# Antibody Fv variants against a SAM domain-containing protein

The target is a SAM domain-containing protein from Pancrustacea: MVEDTSNSSNKPKGRDRPKSVYSWTVIDVQKWLRRHCSDYYQQYGNLFLQHDITGRALLRLNDNSLLRLGITDTTHREAIWREILKLRLKTDIMEIRDLQRRDAYNMSYDYYIA

The starting Fv, with each chain numbered sequentially: VH: QVQLQESGPGLVKPSETLSLTCTVSGFSLTSSSLHWVRQAPGKGLEWLGVIVKGGNKDYNTPFTSRLTISVDTSKNQFSLKLSSVTAADTAVYYCARATDFALSHWGQGTLVTVSS VL: EIVLTQSPDFQSVTPKEKVTITCRASQSVNDDLHWYQQKPDQSPKLLIKHASELASGIPSRFSGSGSGTDFTLTINSLEAEDAATYYCQQNDSLPYTFGQGTKLEIK

The predicted pose of the binder on its target:
């Protein structure tokens, strides 16, 4: 008998997938600010909390929104907005890869069934 | 100085609603998340839920149908209601304030006994 | 739900000894792991935040280390007043959870 060596039923321990930014609570946004906007978290983190900025709200912020939030320094707004744009882009890329992976599974399942 | 003080009845009958209030001072409710944690006699700590300004709330999974956390900023109070209590809900109940994500300030705790 | 498993559950130690308590998470919590001290009949007190940051007013004999799934609380030279139960807590993922606790007694 030839041993089937192709599969292990074990999957790695740990988190399956990153939580979608669209599901982030106000606390998740605060954690993101601490980690990715660390130079500005001490000064501005409370503004995001006070205005109930969830992940959905975070992805919609632009320079004008940040100004209305109370961040009056133009350089600081540009830095924070750049991180938001990176997050938005990363979120969009992950969605596209999920759609591509789903298509590959469908083709793999259906191919050579005649 | 940051202060949190739990208050409410110490004895609640089974099937009734446990109602607690946490009165706070020395910090802005707009800059903190507020948590409830309980501890059954001789047991460990159990996180119940959190509320932030604006009413965003999250509850521990077994409590989603029975627990309501609310805040009244005009009174510097936040509240817990736990419905349909049983003896398993007997515990010391703490309110706590998080700063920088950690529970940095705790109330004294109040023992609630569920007994007929 | 993320389970935090502390070790040991109980330890009886001599003053001035070094004490190590571990906390293992069932999945990665990054650095969102905090330590609390609870003395008998008292509220918990924050000791360490974000795995390694000493909280305000906490003596330097306390330290924390780790990230991901494996975390350690160290008391470098145990004092009599350190007799307490110690809890780790994660707030990386809802629901937030505590470890089962480690009780330290002083001989």
């Amino acid at each position: 008998m030839v041993e089937d060596t192709s599969n292990s039923s074990n999957k790695p321990k740990g988190r399956d997938r990153p939580k979608s930014v669209y599901s982030w609570t106000v606390i998740d946004v605060q954690k993101w600010l601490r980690r990715h906007c660390s130079d500005y978290y001490q000064q501005y983190g409370n503004l995001f909390l006070q205005h109930d900025i969830t992940g959905r709200a975070l992805l919609r912020l632009n320079d004008n929104s940040l100004l209305r939030l109370g961040i009056t320094d133009t350089t600081h707004r540009e830095a924070i907005w750049r991180e938001i744009l990176k997050l938005r882009l990363k979120t969009d890329i992950m969605e596209i890869r999920d759609l591509q992976r789903r298509d590959a599974y469908n083709m793999s399942y259906d191919y050579y069934i005649a | 100085q940051v202060q949190l003080q739990e208050s409410g009845p110490g004895l609640v009958k089974p099937s009734e609603t446990l109602s607690l209030t946490c009165t706070v001072s020395g910090f802005s409710l707009t800059s903190s998340s507020l948590h409830w944690v309980r501890q059954a006699p001789g047991k460990g700590l159990e996180w119940l839920g959190v509320i932030v300004k604006g009413g965003n709330k999250d509850y521990n999974t077994p409590f989603t149908s029975r627990l309501t956390i609310s805040v009244d900023t005009s009174k510097n109070q936040f509240s817990l209601k736990l419905s349909s209590v049983t003896a398993a809900d007997t515990a010391v109940y703490y309110c706590a304030r998080a700063t920088d994500f950690a529970l940095s300030h705790w109330g004294q705790g109040t023992l609630v006994t569920v007994s007929s | 739900e993320i389970v935090l498993t502390q070790s040991p559950d109980f330890q009886s130690v001599t003053p001035k000894e070094k004490v190590t308590i571990t906390c293992r998470a069932s999945q990665s919590v990054n650095d969102d792991l905090h330590w609390y001290q609870q003395k008998p009949d008292q509220s918990p007190k924050l000791l360490i935040k974000h795995a390694s940051e000493l909280a305000s007013g906490i003596p330097s004999r306390f330290s924390g280390s780790g990230s991901g799934t494996d975390f350690t609380l160290t008391i470098n030279s145990l004092e009599a007043e350190d007799a307490a139960t110690y809890y780790c807590q994660q707030n990386d993922s809802l629901p937030y959870t505590f470890g089962q606790g480690t009780k330290l007694e002083i001989k």

All structures and outcomes here are computed predictions, and none has been checked by experiment.

Trial 1. Heavy T30N, in CDR-H1, scores level with the starting design. The threonine only grazes target Leu49 and Gln50, while the asparagine rests against Gln50. Heavy Val52 also gains contact with target Leu49, but light Asp32 loses its packing against target Lys31. These small shifts may offset each other, and the start remains the working design.

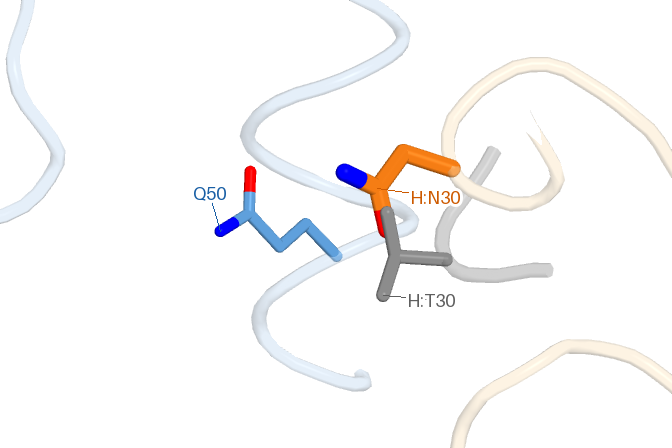
Heavy T30N beside target Gln50, with the old side chain in gray, the new one in orange and the target residue in blue. The close-ups each come from a single predicted structure, whose polar contacts are dashed; some don't hold up in repeat predictions, and the text doesn't count them.

Trial 2. Light D32S, in CDR-L1, gives a poorer predicted binder and is set aside. The aspartate lies against target Lys31 and forms salt bridges with it and with target Arg35. Serine is shorter and neutral, and the variant cannot be placed reliably on the target. Losing a negative charge beside this basic helix is the likely cost.

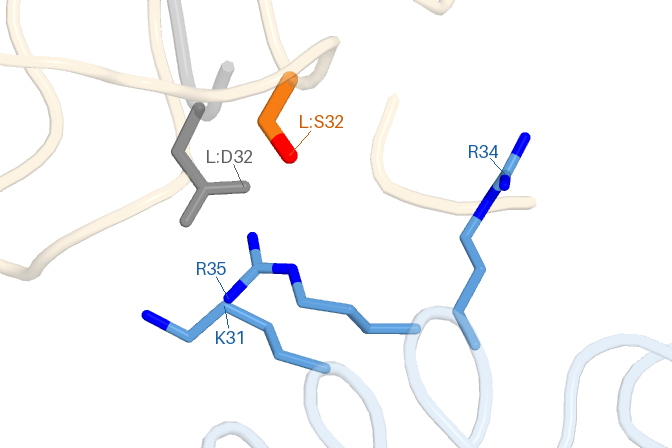
Light D32S with target Lys31, Arg34 and Arg35.

Trial 3. Heavy F101S, in CDR-H3, is computed to be about neutral, so phenylalanine stays. Its ring touches target Ile27, Gln30, Lys31, Arg34 and Tyr41, whereas serine just brushes Lys31. Meanwhile, heavy Asp100 gains a hydrogen bond to target Tyr41, and heavy Thr30 settles against target Gln50. Those gains may compensate, or the ring may contribute less than its broad contact suggests.

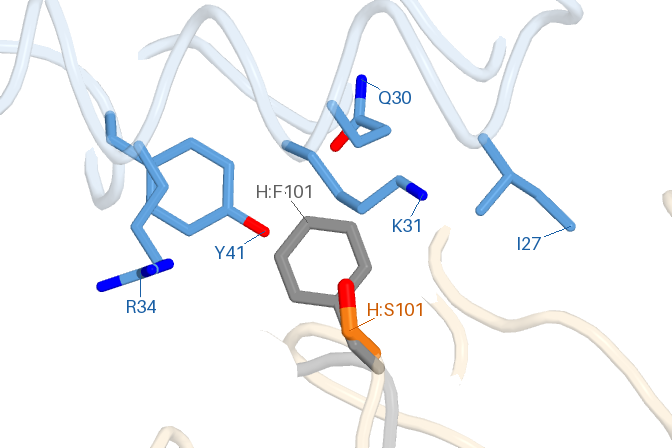
Heavy F101S among target Ile27, Gln30, Lys31, Arg34 and Tyr41.

Trial 4. With light N91D, in CDR-L3, the Fv is a better predicted binder. The asparagine hydrogen bonds to target Lys31 through its backbone. Aspartate keeps that bond and adds a salt bridge to the same lysine, while light Asp32 gains one to target Arg34. The benefit probably comes from adding complementary charge with almost no change of shape. N91D joins the working design.

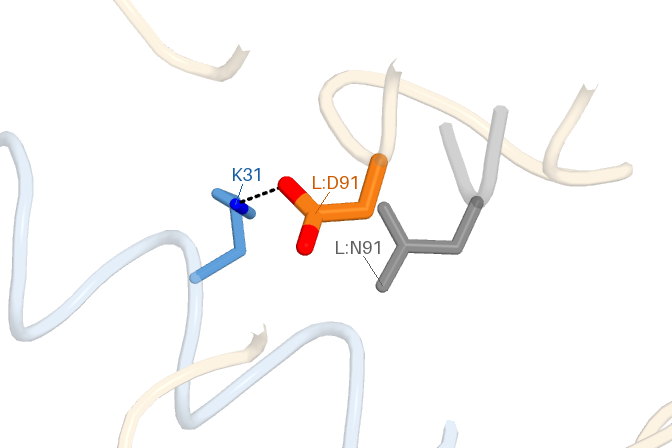
Light N91D next to target Lys31.

Trial 5. Light Y96L, in CDR-L3, scores far below the working design and is dropped. The tyrosine makes only glancing contact with target Ile27, yet with leucine the model finds no dependable binding arrangement. So faint a contact does not explain the loss. The ring might instead support the neighboring loops where the heavy and light chains meet.

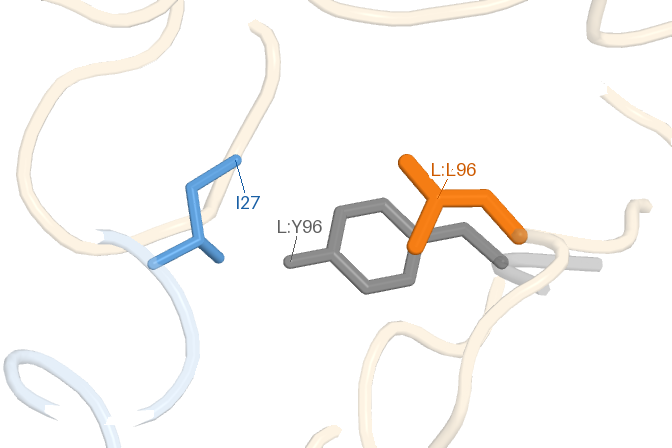
Light Y96L shown with target Ile27.

Trial 6. Light N30E, in CDR-L1, leaves predicted binding essentially unchanged and is not carried forward. Both side chains lie against target Arg35, and glutamate adds a salt bridge to it. A new charge pair need not bring a net gain: the attraction may only repay the cost of shedding water and holding flexible side chains still.

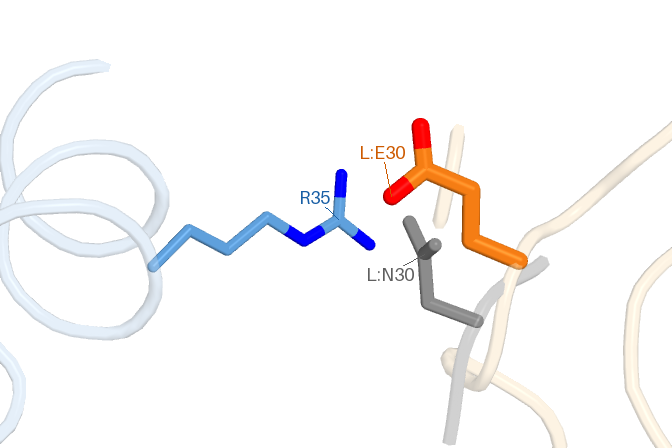
Light N30E alongside target Arg35.

Trial 7. Heavy S31L, in CDR-H1, is computed to be strongly unfavorable, and serine is retained. The serine sits just within reach of target Asn46 and Leu49. Leucine might seem a good partner for that target leucine, but the variant's placement becomes uncertain. One possible reading is that the site has too little room for a larger, branched side chain.

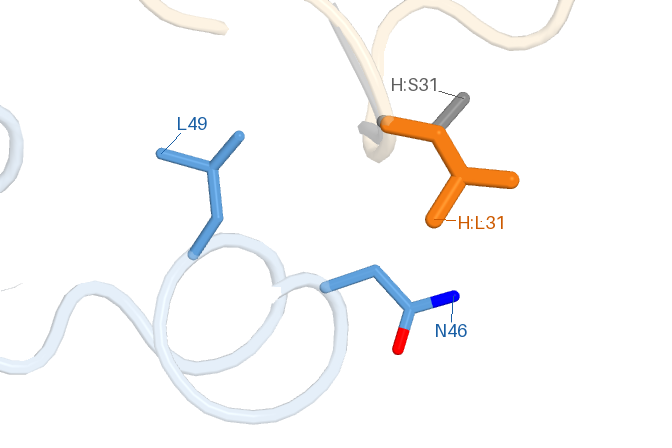
Heavy S31L with target Asn46 and Leu49.

Trial 8. The variant with heavy S32R, one step along CDR-H1, is expected to be a weaker binder and is not kept. Serine lightly touches target Leu49, while arginine reaches out to hydrogen bond with target Asn46. The contacts alone do not account for the decline, though accommodating a long, charged side chain could cost more than the bond returns.

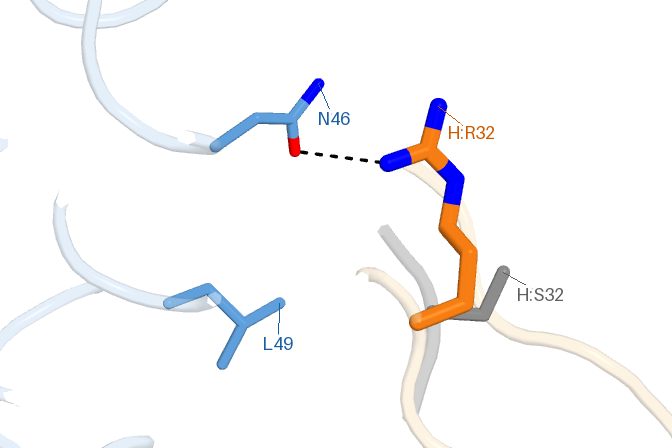
Heavy S32R near target Asn46 and Leu49.

Trial 9. Light D32L, back in CDR-L1, makes a much poorer predicted binder. In the working design, this aspartate forms salt bridges with target Lys31, Arg34 and Arg35. Leucine can form none, and no trustworthy complex emerges. Since polar serine and hydrophobic leucine both lose ground here, the negative charge appears to be what matters, and the aspartate stays.

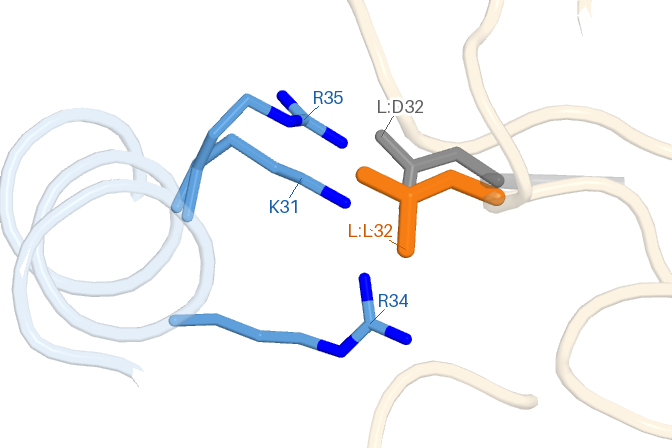
Light D32L, with the variant overlaid on the earlier design's pose, beside target Lys31, Arg34 and Arg35.

Trial 10. Heavy D100L, in CDR-H3, scores far below the working design and is discarded. The aspartate only skims target Arg34, Tyr41 and Gln42, but the leucine variant has no well-defined position on the target. The direct contacts leave this unexplained. An acidic group may suit these largely polar surroundings, or help hold the loop's shape.

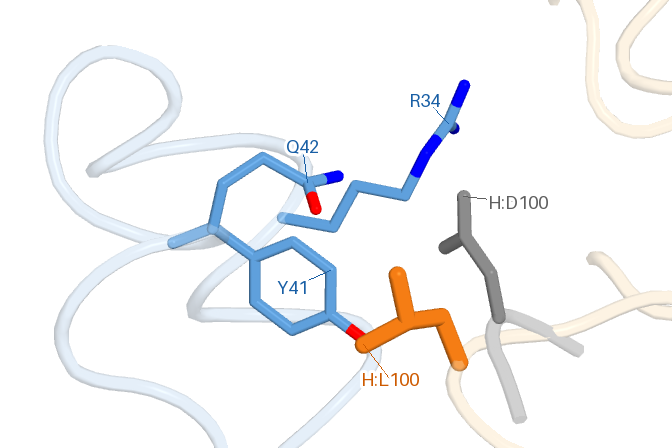
Heavy D100L, with the variant overlaid on the earlier design's pose, near target Arg34, Tyr41 and Gln42.

Trial 11. Heavy D58K, in CDR-H2, is computed to be highly unfavorable and is left behind. The aspartate has just a marginal contact with target Thr25, and with lysine the complex is no longer modelled with confidence. A longer, positive side chain may be unwelcome near target Lys19, although the contacts do not establish a cause.

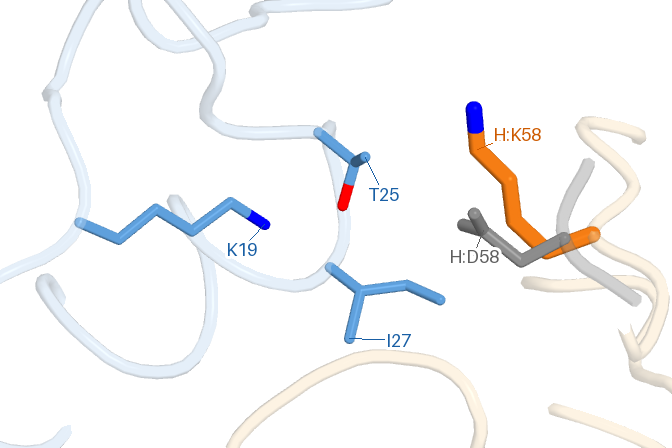
Heavy D58K with target Lys19, Thr25 and Ile27.

Trial 12. Heavy D100R, in CDR-H3, yields a poorer predicted binder. Where aspartate hardly meets the target, arginine lies against target Gln30, Tyr41 and Gly45 and hydrogen bonds to Tyr41. The backbone of light Asp92 gains a hydrogen bond to target Lys31, but light Asp32 and Asp91 both lose their salt bridges to that lysine. Those losses plausibly outweigh the gains. Together with the leucine result, this suggests that the small acid helps seat the Fv, and it is retained.

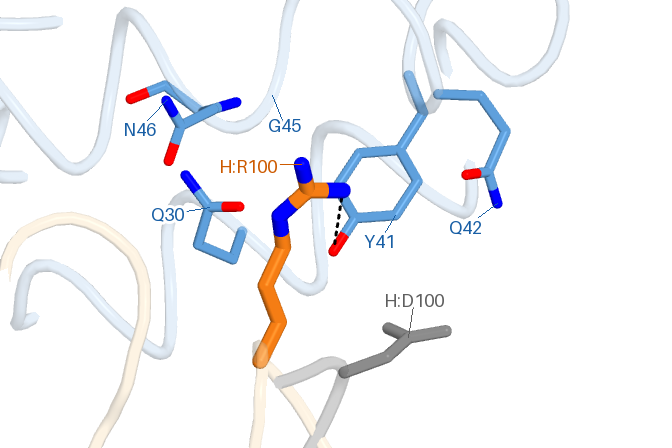
Heavy D100R, with the old binder overlaid on the new pose, among target Gln30, Tyr41, Gln42, Gly45 and Asn46.

Trial 13. With heavy F101W, in CDR-H3, the Fv is expected to be a much weaker binder. Phenylalanine fits against target Gln30, Lys31 and Arg34 in the working design, whereas the tryptophan variant finds no convincing fit. Serine was tolerated here in the starting design, so excess bulk is a likelier explanation than a strict need for phenylalanine. The working design is unchanged.

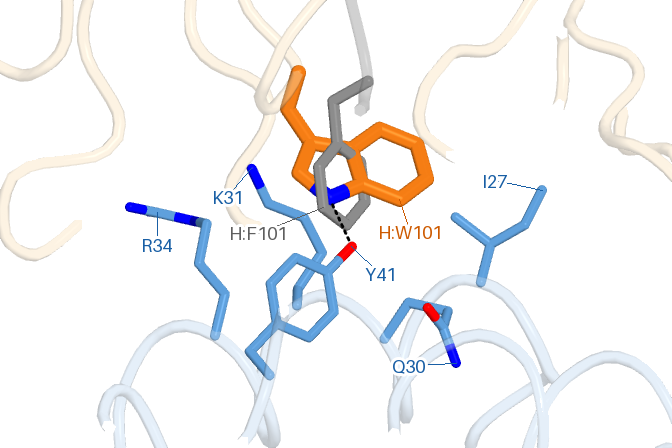
Heavy F101W among target Ile27, Gln30, Lys31, Arg34 and Tyr41.

Trial 14. Heavy K57T, in CDR-H2, scores far above the working design and is carried forward. The lysine has no consistent target contact, and threonine merely grazes target Thr25. Next door, heavy Asp58 now presses against Thr25, though it also approaches the like charge of target Asp28, and heavy Lys53 loses a salt bridge to target Asp52. These mixed changes do not readily explain so large a gain. The shorter, beta-branched residue may help the loop sit better, or removing a positive charge may itself help.

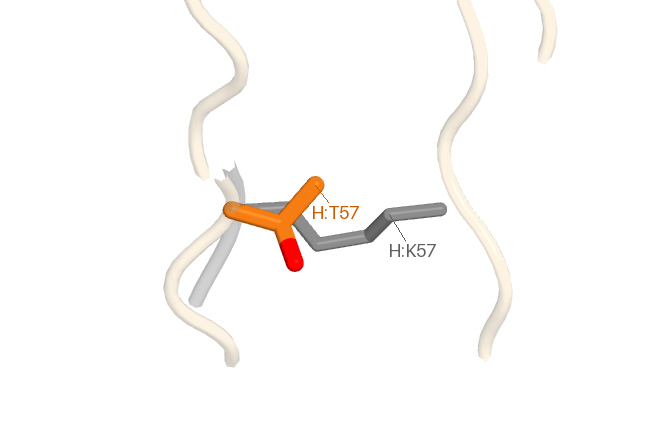
Heavy K57T, with no target residue near enough to be drawn.

Trial 15. Heavy G54H, also in CDR-H2, produces a far poorer predicted binder and is not adopted. Glycine scarcely reaches target Asp52, while histidine rests on it and forms a hydrogen bond. However, heavy Val52 loses contact with target Leu49, and heavy Asn56 loses both its packing against target Val26 and its hydrogen bond to that residue's backbone. Glycine probably permits a loop shape that keeps these neighbors in place.

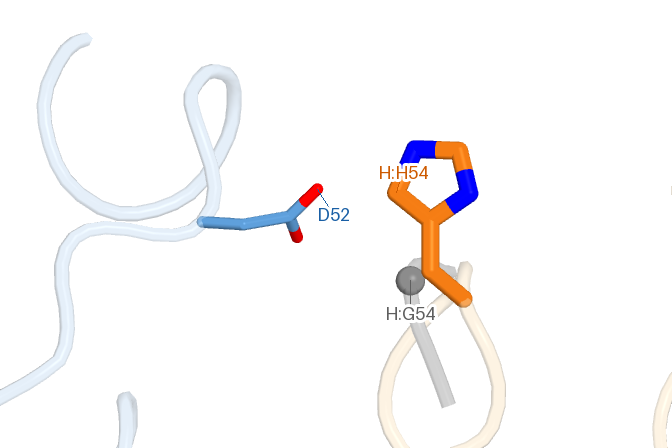
Heavy G54H beside target Asp52.

The best design of the series combines light N91D with heavy K57T. It is expected to be a much stronger binder than the start, and its interface is modelled with confidence.

Its sequence is: VH: QVQLQESGPGLVKPSETLSLTCTVSGFSLTSSSLHWVRQAPGKGLEWLGVIVKGGNTDYNTPFTSRLTISVDTSKNQFSLKLSSVTAADTAVYYCARATDFALSHWGQGTLVTVSS VL: EIVLTQSPDFQSVTPKEKVTITCRASQSVNDDLHWYQQKPDQSPKLLIKHASELASGIPSRFSGSGSGTDFTLTINSLEAEDAATYYCQQDDSLPYTFGQGTKLEIK

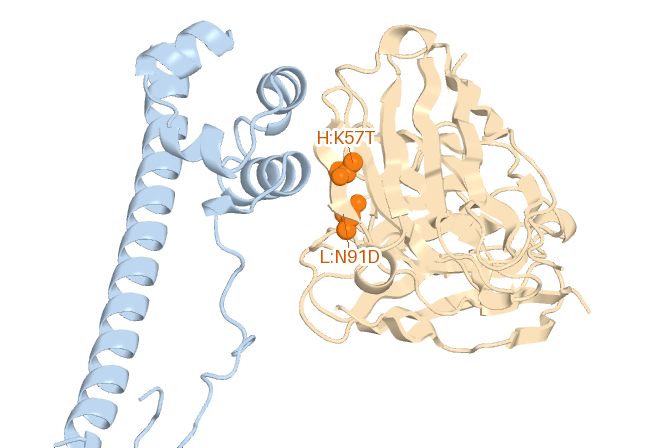
The whole final complex, with the target in pale blue, the binder in pale orange and the side chains that differ from the start as orange spheres.

Against this target, the predictions favor short acidic side chains facing the basic helix that carries Lys31, Arg34 and Arg35. In the final complex, light Asp31 pairs with target Arg34, light Asp91 with target Lys31, and light Asp32 with both. Light His50 and heavy Phe101 lie along the same helix, although serine can stand in for the phenylalanine in the starting design. A further acid at light position 30 brings no clear benefit.

The predictions also favor a closely seated CDR-H2. Heavy Val50 and Val52 supply compact hydrophobic side chains for the patch formed by target Val26, Ile27 and Leu49. Heavy Asn56 hydrogen bonds to the backbone of target Val26, and heavy Asp58 to target Thr25. Glycine is preferred to histidine at heavy position 54, and threonine to lysine at heavy position 57.

The substitutions to avoid, on these predictions, are those that remove the acid from light Asp32, heavy Asp58 or heavy Asp100, add bulk at heavy Ser31, Ser32, Gly54 or Phe101, or exchange light Tyr96 for leucine. Several of these residues hardly touch the target, so sparse contact does not make a position free to change. A new contact is best judged by what happens to the salt bridges and packing across the rest of the interface.